Side-chain changes in a nanobody directed at a bacterial T9SS type A sorting domain

The site posed a problem of mixed chemistry. It combined hydrophobic side chains on β-strands with a proline-containing loop, exposed backbone groups, and charges of both signs. A binder had to cover the nonpolar surface while providing for the polar groups it buried. The target was a bacterial T9SS type A sorting domain-containing protein, or possibly one domain of it, and the binder was a 123-residue nanobody. Every structure and outcome here was computed, with a score for the predicted interface standing in for any laboratory measurement.

Target sequence: MKRLESYHLSQNYPNPFNPCTEISYHLPKPSFVTLKVYDVLGREMMTLVNEKKPAGTYKINLNALGLESGIYFYQLKTEDFTEKKKMILLK

Starting nanobody sequence: QVQLVESGGGLVQAGGSLRLSCAASGATSSLVAMTWFRQAPGKEREFVAAVMVDDGSTTYLPSVKGRFTISRDNAKNTVYLQMSSLKPEDTAVYYCGGYVLRLGGGGKLKLYWGQGTQVTVSS

Backbone model:
């Protein structure tokens, strides 16, 4: 599902996950992208992306082997877009 | 505290089907997810399937996807594992798991599980 000229952050799949999951996102134009994982208290747990990327659709494999079972959030952030989604790690 | 009681295990021939049930009781309002996992003799515990309480989304061990279906009765705190096209390598003790939010735990989950139910698949 792609919309012209729109950012998109997908729900991770699988969710719940153990310990690997895939996150997809879409950039309608070149963007400096951060994609980070937070716990429910807002503490930063991981950085998955922190770089400039051309327009396109991207897939990132997340391995959460070092995290405890729990509720986490991942946030995609660019100059023009911010979105977060909840994910559930069940180890 | 959450208590989990599995049932429905037994002996079945390869290619057969079996339906496992798991009833949850106690402090079930804090359940986030219900799971099935299995352990064969001499092997580590292996995740089989999970269902999220809030939206019903599911995930499966790749080797059982398409053969096993996890489901939850919304009116009851019961989860099922429908197993079909069973193979001898599915032989294991099957455990029902429940994940609950830990008090003051910052989103961390505690796993409760039952005593297990034996599934034996003969050739």
């Amino acid at each position: 599902m792609k919309r012209l000229e729109s950012y998109h952050l997908s729900q991770n799949y699988p969710n719940p996950f153990n310990p690997c999951t895939e996150i997809s996102y879409h950039l309608p134009k070149p963007s400096f992208v951060t994609l980070k994982v937070y716990d429910v208290l807002g503490r930063e747990m991981m950085t998955l992306v922190n770089e400039k990327k051309p327009a396109g659709t991207y897939k990132i494999n997340l391995n959460a082997l070092g995290l405890e079972s729990g509720i986490y959030f991942y946030q995609l952030k660019t100059e023009d877009f911010t979105e977060k989604k909840k994910m559930i790690l069940l180890k | 505290q959450v208590q989990l009681v599995e049932s429905g295990g037994g002996l079945v021939q390869a290619g057969g089907s079996l339906r496992l049930s798991c009833a949850a009781s106690g402090a079930t309002s804090s359940l986030v997810a219900m799971t099935w996992f299995r352990q064969a003799p001499g092997k580590e515990r292996e995740f089989v399937a999970a269902v999220m309480v809030d939206d019903g989304s599911t995930t499966y061990l790749p080797s059982v996807k398409g053969r096993f279906t996890i489901s939850r009765d919304n009116a009851k705190n019961t989860v099922y594992l429908q197993m079909s096209s069973l193979k001898p390598e599915d032989t294991a003790v099957y455990y029902c798991g429940g994940y609950v939010l830990r008090l003051g735990g910052g989103g961390k989950l505690k796993l409760y599980w039952g005593q297990g139910t034996q599934v034996t698949v003969s050739s």

Numbering runs sequentially along each chain and follows no antibody scheme. In the starting model, the binder's CDR2 residues Ala50, Met52 and Thr59 lay against target Pro16. Met52 also reached target Ile88, and binder Asp54 formed a salt bridge with target Lys86. In CDR3, Tyr99 rested on target Leu90, while Gly107 and Leu109 made main-chain hydrogen bonds with target Ile71 and Ser69, respectively. Binder Lys108 lay against target Glu68, near the like charge of target Arg43. All mutations were in the binder, and each variant was built on and compared with the best design so far, called the baseline.

The Y99F variant was a much poorer predicted binder than the starting design. In CDR3, Tyr99 had covered target Leu90 and hydrogen-bonded to the backbone of target Lys91. Phenylalanine keeps the ring but lacks the hydroxyl, and the variant could not be placed on the target with confidence. The polar tip or extra reach of tyrosine may therefore have helped to position the binder. The mutation was not kept.

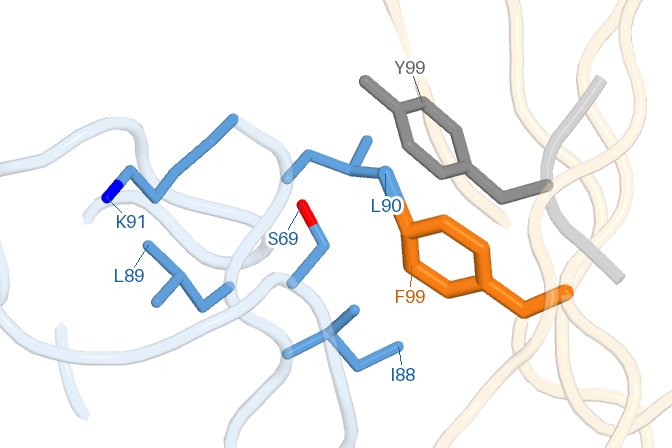
Y99F beside target Ser69, Ile88, Leu89, Leu90 and Lys91, with the old side chain in gray, the new one in orange and target residues in blue. Each close-up shows one of several predicted models, with close polar atoms joined by dashes; the text follows the consensus of the predictions, so the two can differ.

G106D, also in CDR3, was predicted to be advantageous. Both glycine and aspartate only grazed target Val40 and Leu41, and the salt bridge from binder Asp54 to target Lys86 disappeared, so the contacts did not explain the gain. Aspartate might have restricted a flexible, glycine-rich loop, although this was conjecture. The variant became the baseline.

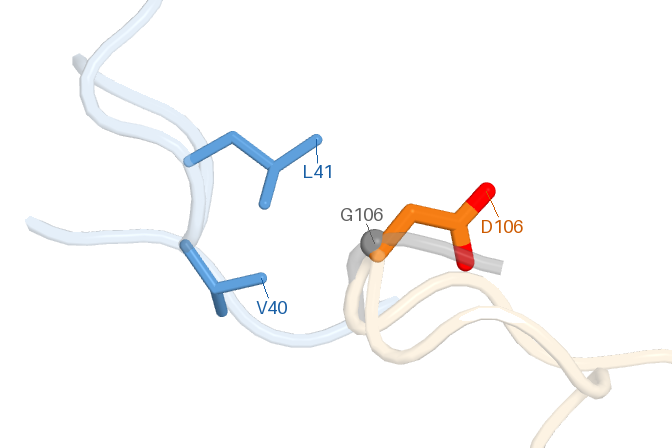
G106D with target Val40 and Leu41.

Y99L+G107L was predicted to weaken binding severely. In the baseline, Tyr99 touched target Ser69 and Leu90 and bonded to the Lys91 backbone, while Gly107 paired its main chain with that of target Ile71. No reliable pose emerged for the double mutant. It removed an aromatic ring from one CDR3 contact and added bulk at another, and this variant alone could not apportion the damage. Both mutations were discarded.

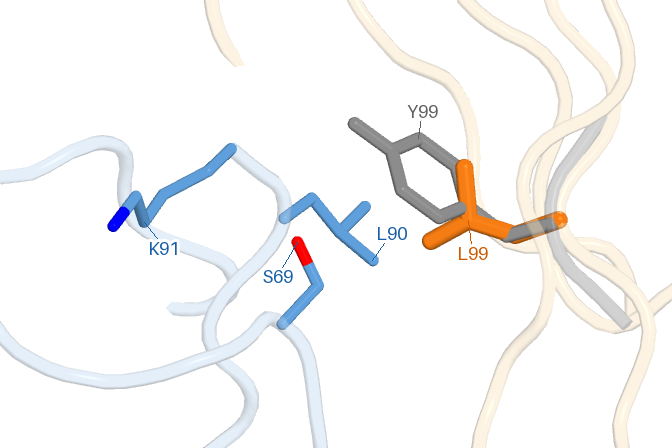
Y99L near target Ser69, Leu90 and Lys91, with the variant overlaid on the earlier design's pose.

D54E was predicted to be tolerated, ranking about level with the baseline. In this background, neither aspartate nor the longer glutamate made a steady contact with the target from CDR2. Keeping the charge at an unengaged position would be expected to change little. The baseline retained Asp54.

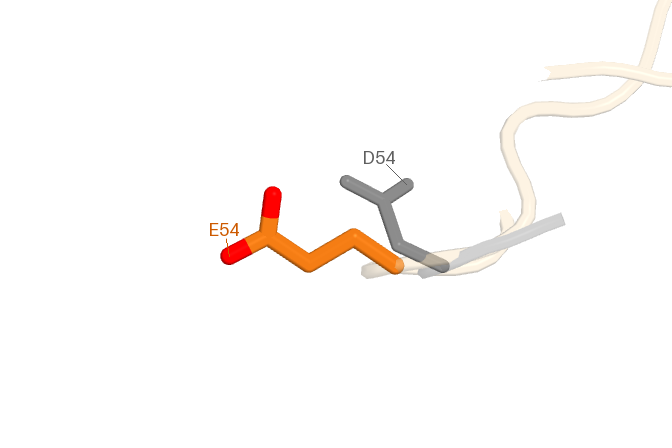
D54E, with no target residue near enough to be drawn.

The M52I variant was superior by the score. Methionine at this CDR2 position had contacted target Pro16 and Ile88, and isoleucine kept both while adding Asn15. Elsewhere, binder Val32 came to rest on target Ile88, Asp54 recovered its salt bridge with target Lys86, and Thr59 gained a hydrogen bond to the backbone of target Asn15. The shorter, more rigid, β-branched side chain plausibly let the surrounding surface sit closer to the target. M52I joined G106D in the baseline.

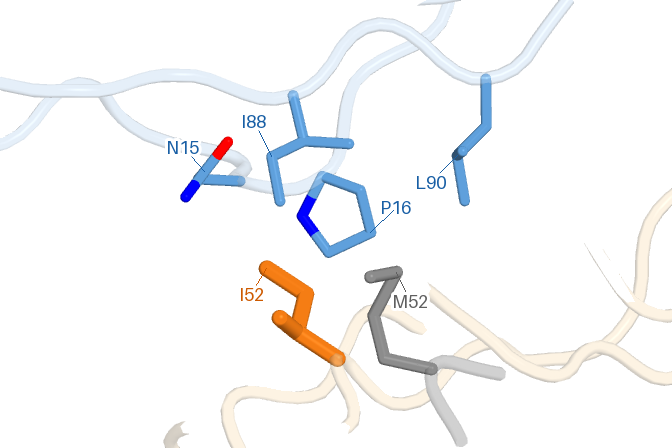
M52I among target Asn15, Pro16, Ile88 and Leu90.

V32L+G105S was predicted to be highly damaging. In CDR1, Val32 had contacted target Ile88, and leucine reached Ile71 as well. In CDR3, Gly105 had brushed target Val40 and Leu41, whereas serine brushed only Val40. Three CDR2 interactions were lost: Ile52 with target Asn15, Asp54 with target Lys86, and Thr59 with the Asn15 backbone. Either the larger leucine or an altered CDR3 shape could have shifted the binder, so that a local gain in contact came at a cost elsewhere. Neither mutation was retained.

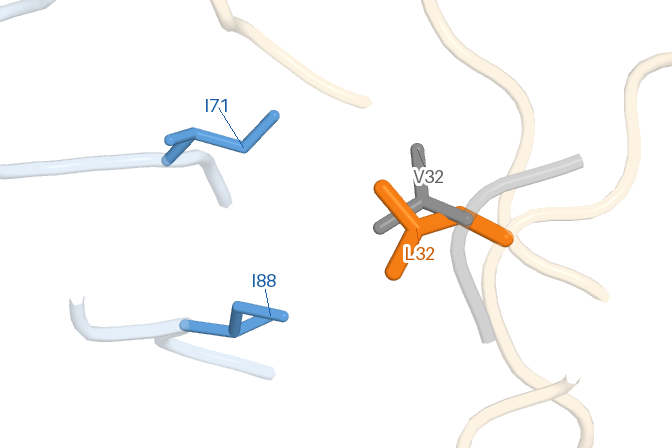
V32L next to target Ile71 and Ile88.

Y99L on its own gave a far poorer predicted binder. Tyrosine had again lain on target Leu90 and bonded to the Lys91 backbone, and with leucine the binding pose became uncertain. Leucine is hydrophobic but shorter, with neither a flat ring nor a polar group. Taken with Y99F, this suggested that nonpolar contact alone was insufficient here. Tyr99 stayed.

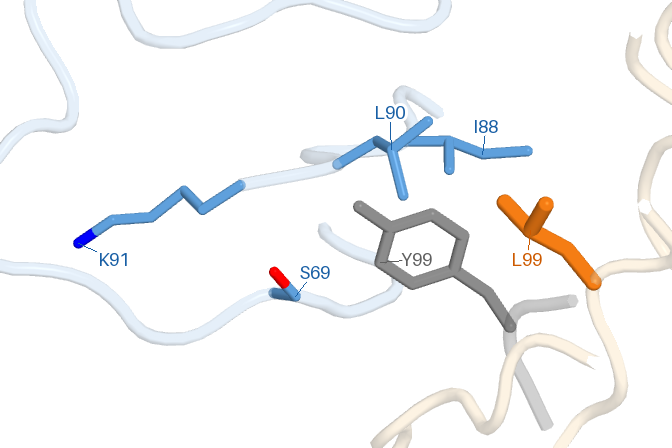
Y99L with target Ser69, Ile88, Leu90 and Lys91.

D54E+S57G, both in CDR2, was predicted to strengthen binding. Glutamate preserved the salt bridge that aspartate made with target Lys86, and glycine, like serine, lay only at the fringe of target Asn15 and Pro16. The contacts thus offered no clear explanation. A longer acid might have reached the lysine more comfortably, or glycine might have eased the turn of the loop. D54E alone had been neutral, but in a background without the salt bridge, so neither mutation could be given the credit. Both entered the baseline.

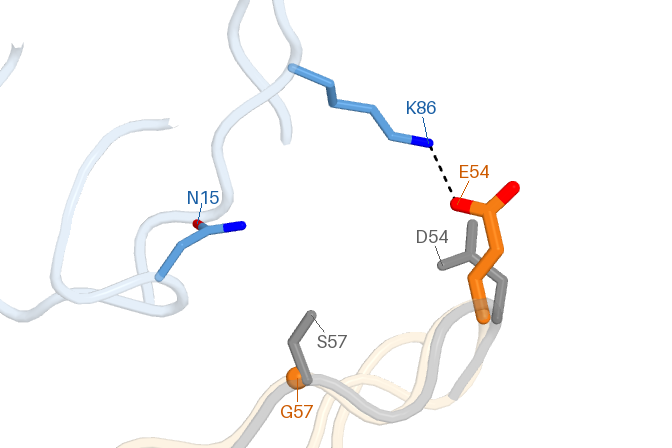
D54E+S57G near target Asn15 and Lys86.

T59F was inferior by the score. In the baseline, this CDR2 threonine lay against target Pro14 and Pro16 and hydrogen-bonded to the Pro16 backbone. Phenylalanine kept both proline contacts, and binder Phe47 gained one with target Leu90, but the hydrogen bond was gone. Aromatic rings often stack well on proline, yet here that apparently did not make up for the loss of a small hydroxyl-bearing side chain. Thr59 was retained.

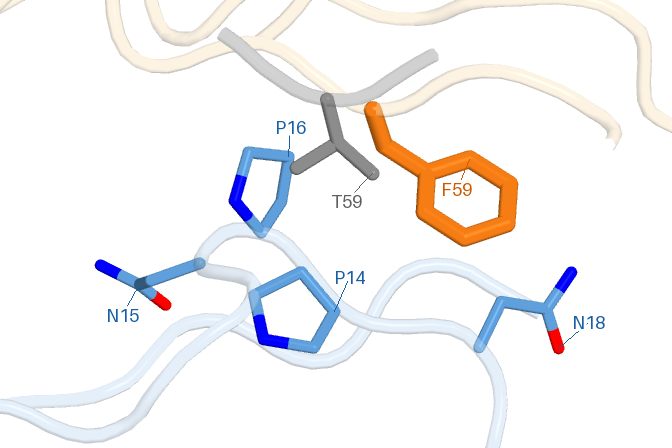
T59F beside target Pro14, Asn15, Pro16 and Asn18.

A50K+G107F was predicted to be very harmful. Ala50 in CDR2 had made only marginal contact with target Pro16 and Leu90, and Gly107 had supplied the main-chain bond to target Ile71. The variant had no dependable pose. A long, charged lysine near nonpolar residues and a bulky ring at a backbone pairing were both plausible causes, and they could not be separated. The baseline was unchanged.

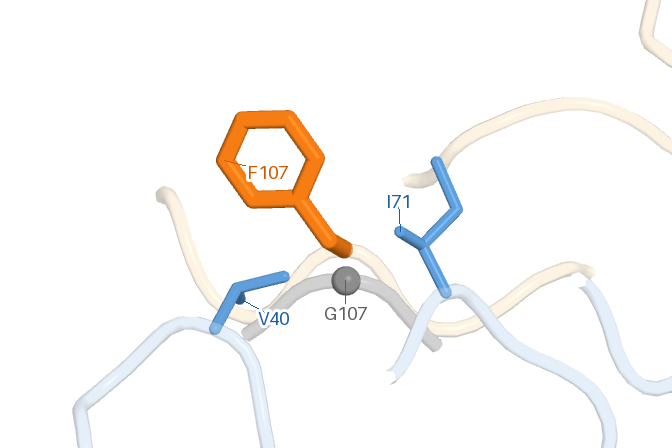
G107F with target Val40 and Ile71.

The E54D+T59H variant was a poorer predicted binder. Aspartate maintained the salt bridge with target Lys86. Histidine touched only target Pro14, giving up both the packing and the hydrogen bond that threonine had made with Pro16. The visible loss lay at position 59, in line with T59F, although the shorter acid could also have contributed. Neither change was carried forward.

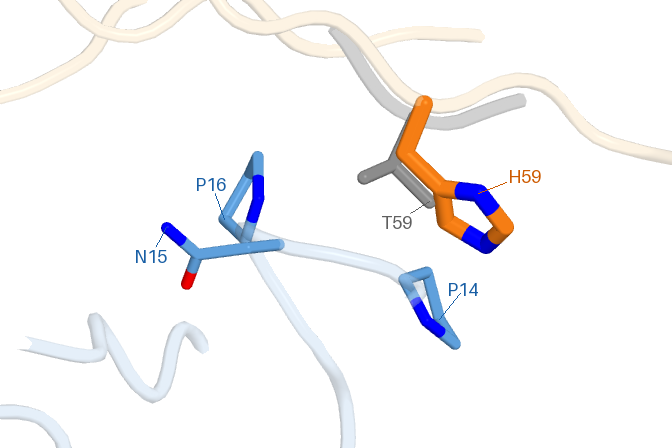
T59H near target Pro14, Asn15 and Pro16.

E54Q+G107S was far inferior by the score. Glutamine reduced the salt bridge with target Lys86 to a neutral hydrogen bond. Serine kept the main-chain bond to target Ile71, added another hydrogen bond to that residue's backbone, and packed against Val40 and Ile71. Its neighbor in the binder, Lys108, nevertheless lost a salt bridge with target Asp39. The new contacts apparently failed to offset the loss of two ion pairs, but the share of each mutation was unknown. The variant was set aside.

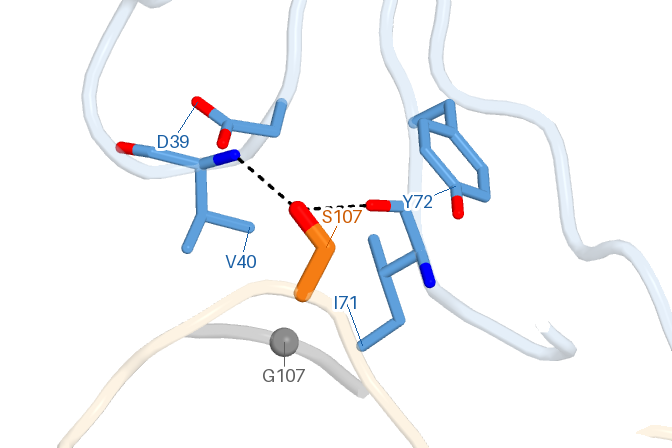
G107S among target Asp39, Val40, Ile71 and Tyr72.

T58R was predicted to be harmless but brought no clear gain. Threonine and arginine alike made only glancing contact with target Asn15 and Pro16. That a large, charged residue changed so little suggested that this CDR2 side chain faced mostly solvent. The baseline kept Thr58.

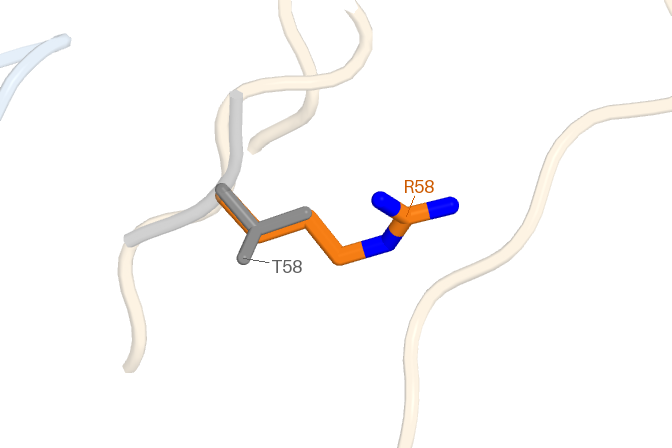
T58R, with no target residue within drawing range.

G107L alone was predicted to weaken binding greatly. Leucine contacted target Val40, but the main-chain bond to target Ile71 was lost. The nearby charges also rearranged. Binder Arg102 lost its salt bridge with target Glu68, and Lys108 switched from target Asp39 to Glu68 while leaving the vicinity of Arg43. Relief of that like-charge contact did not rescue the variant. A side chain at 107 probably disturbed the close approach of CDR3, a reading consistent with the serine and phenylalanine variants. Glycine was kept.

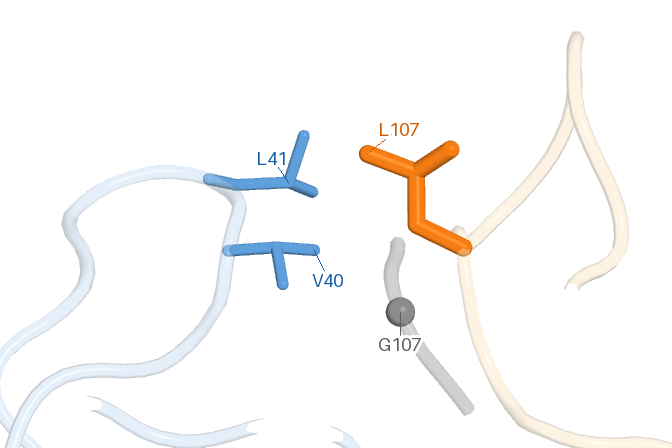
G107L next to target Val40 and Leu41.

Y99W was predicted to be tolerated, with essentially no change in rank. Tryptophan retained the contacts with target Ser69 and Leu90 but made no hydrogen bond to the Lys91 backbone. That bond was therefore dispensable, at least in this background. Since phenylalanine and leucine had fared badly in earlier backgrounds, the larger indole may have compensated through its reach and surface area. Tyr99 remained in the baseline.

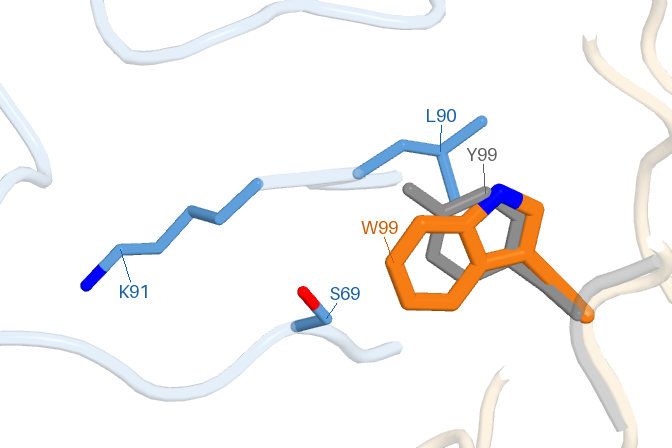
Y99W with target Ser69, Leu90 and Lys91.

G57S+D106G, which restored two starting residues, was predicted to be damaging. Ser57 skimmed target Asn15, where glycine had skimmed Pro16 too. Gly106 stayed at the margin of target Val40 and Leu41 and also approached Asp39. These faint contacts did not account for the decline. It agreed with the earlier benefit of G106D but did not establish a separate role for Gly57. The reversions were not adopted.

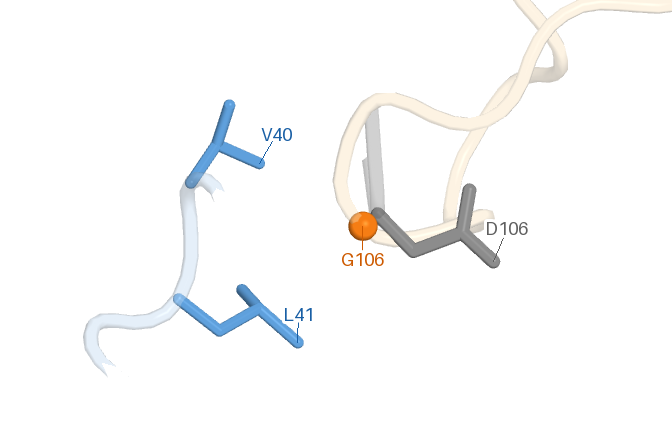
D106G near target Val40 and Leu41.

L101Y gave a poorer predicted binder. Leucine at this CDR3 position had hardly reached target Ile71, whereas tyrosine packed against it. With no accompanying loss of contact, the reason was unclear, although the larger ring may have fitted the loop less well. Leu101 was retained.

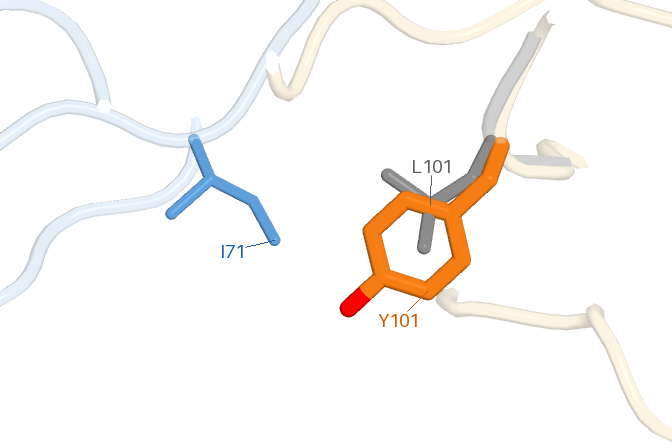
L101Y beside target Ile71.

The best design overall carried M52I+D54E+S57G+G106D. It was a much better predicted binder than the starting nanobody, and its interface was modelled with confidence.

Final nanobody sequence: QVQLVESGGGLVQAGGSLRLSCAASGATSSLVAMTWFRQAPGKEREFVAAVIVEDGGTTYLPSVKGRFTISRDNAKNTVYLQMSSLKPEDTAVYYCGGYVLRLGGDGKLKLYWGQGTQVTVSS

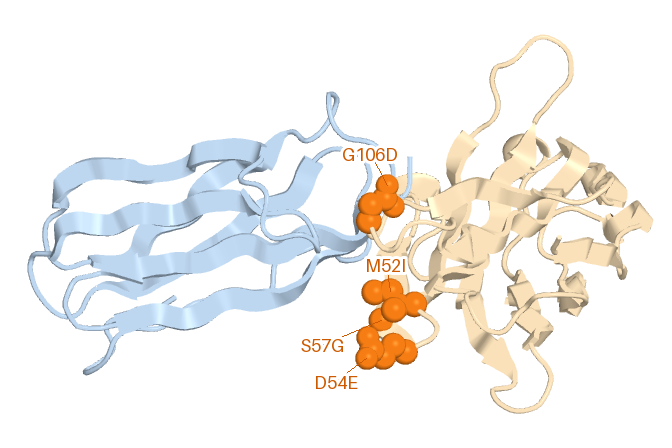
The whole final complex, with the target in pale blue, the binder in pale orange and the side chains that differ from the start as orange spheres.

The predictions favored a binder that gripped the hydrophobic strands while meeting the backbone groups on either side. In CDR3, this meant tyrosine or tryptophan at 99 over target Leu90, and glycine at 107 to pair with target Ile71. In CDR2, they favored compact, branched isoleucine at 52 between target Pro16 and Ile88, and threonine at 59 to bond with the backbone of the proline loop. An acid at 54 paired with target Lys86, and glutamate there was favored in combination with Gly57. Aspartate was preferred to glycine at 106 despite making little contact, while position 58 accepted arginine.

The final model also placed binder Val32 on target Ile71 and Ile88, Ala33 on Leu90, and Leu109 along Ser69 and Gly70. Around this core, binder Arg102 and Lys108 paired with target Glu68 and Asp39, respectively, and framework Lys65 hydrogen-bonded to target Tyr13. None of these positions was mutated alone, so their preferences remained open.

The predictions disfavored phenylalanine or leucine at 99, added bulk at 107, and aromatic rings at 59 or 101. V32L, G105S, A50K and E54Q appeared only in poorly ranked pairs and so warranted caution without individual blame. On this target, extra side-chain contact was generally not predicted to help when it displaced a backbone hydrogen bond or an ion pair.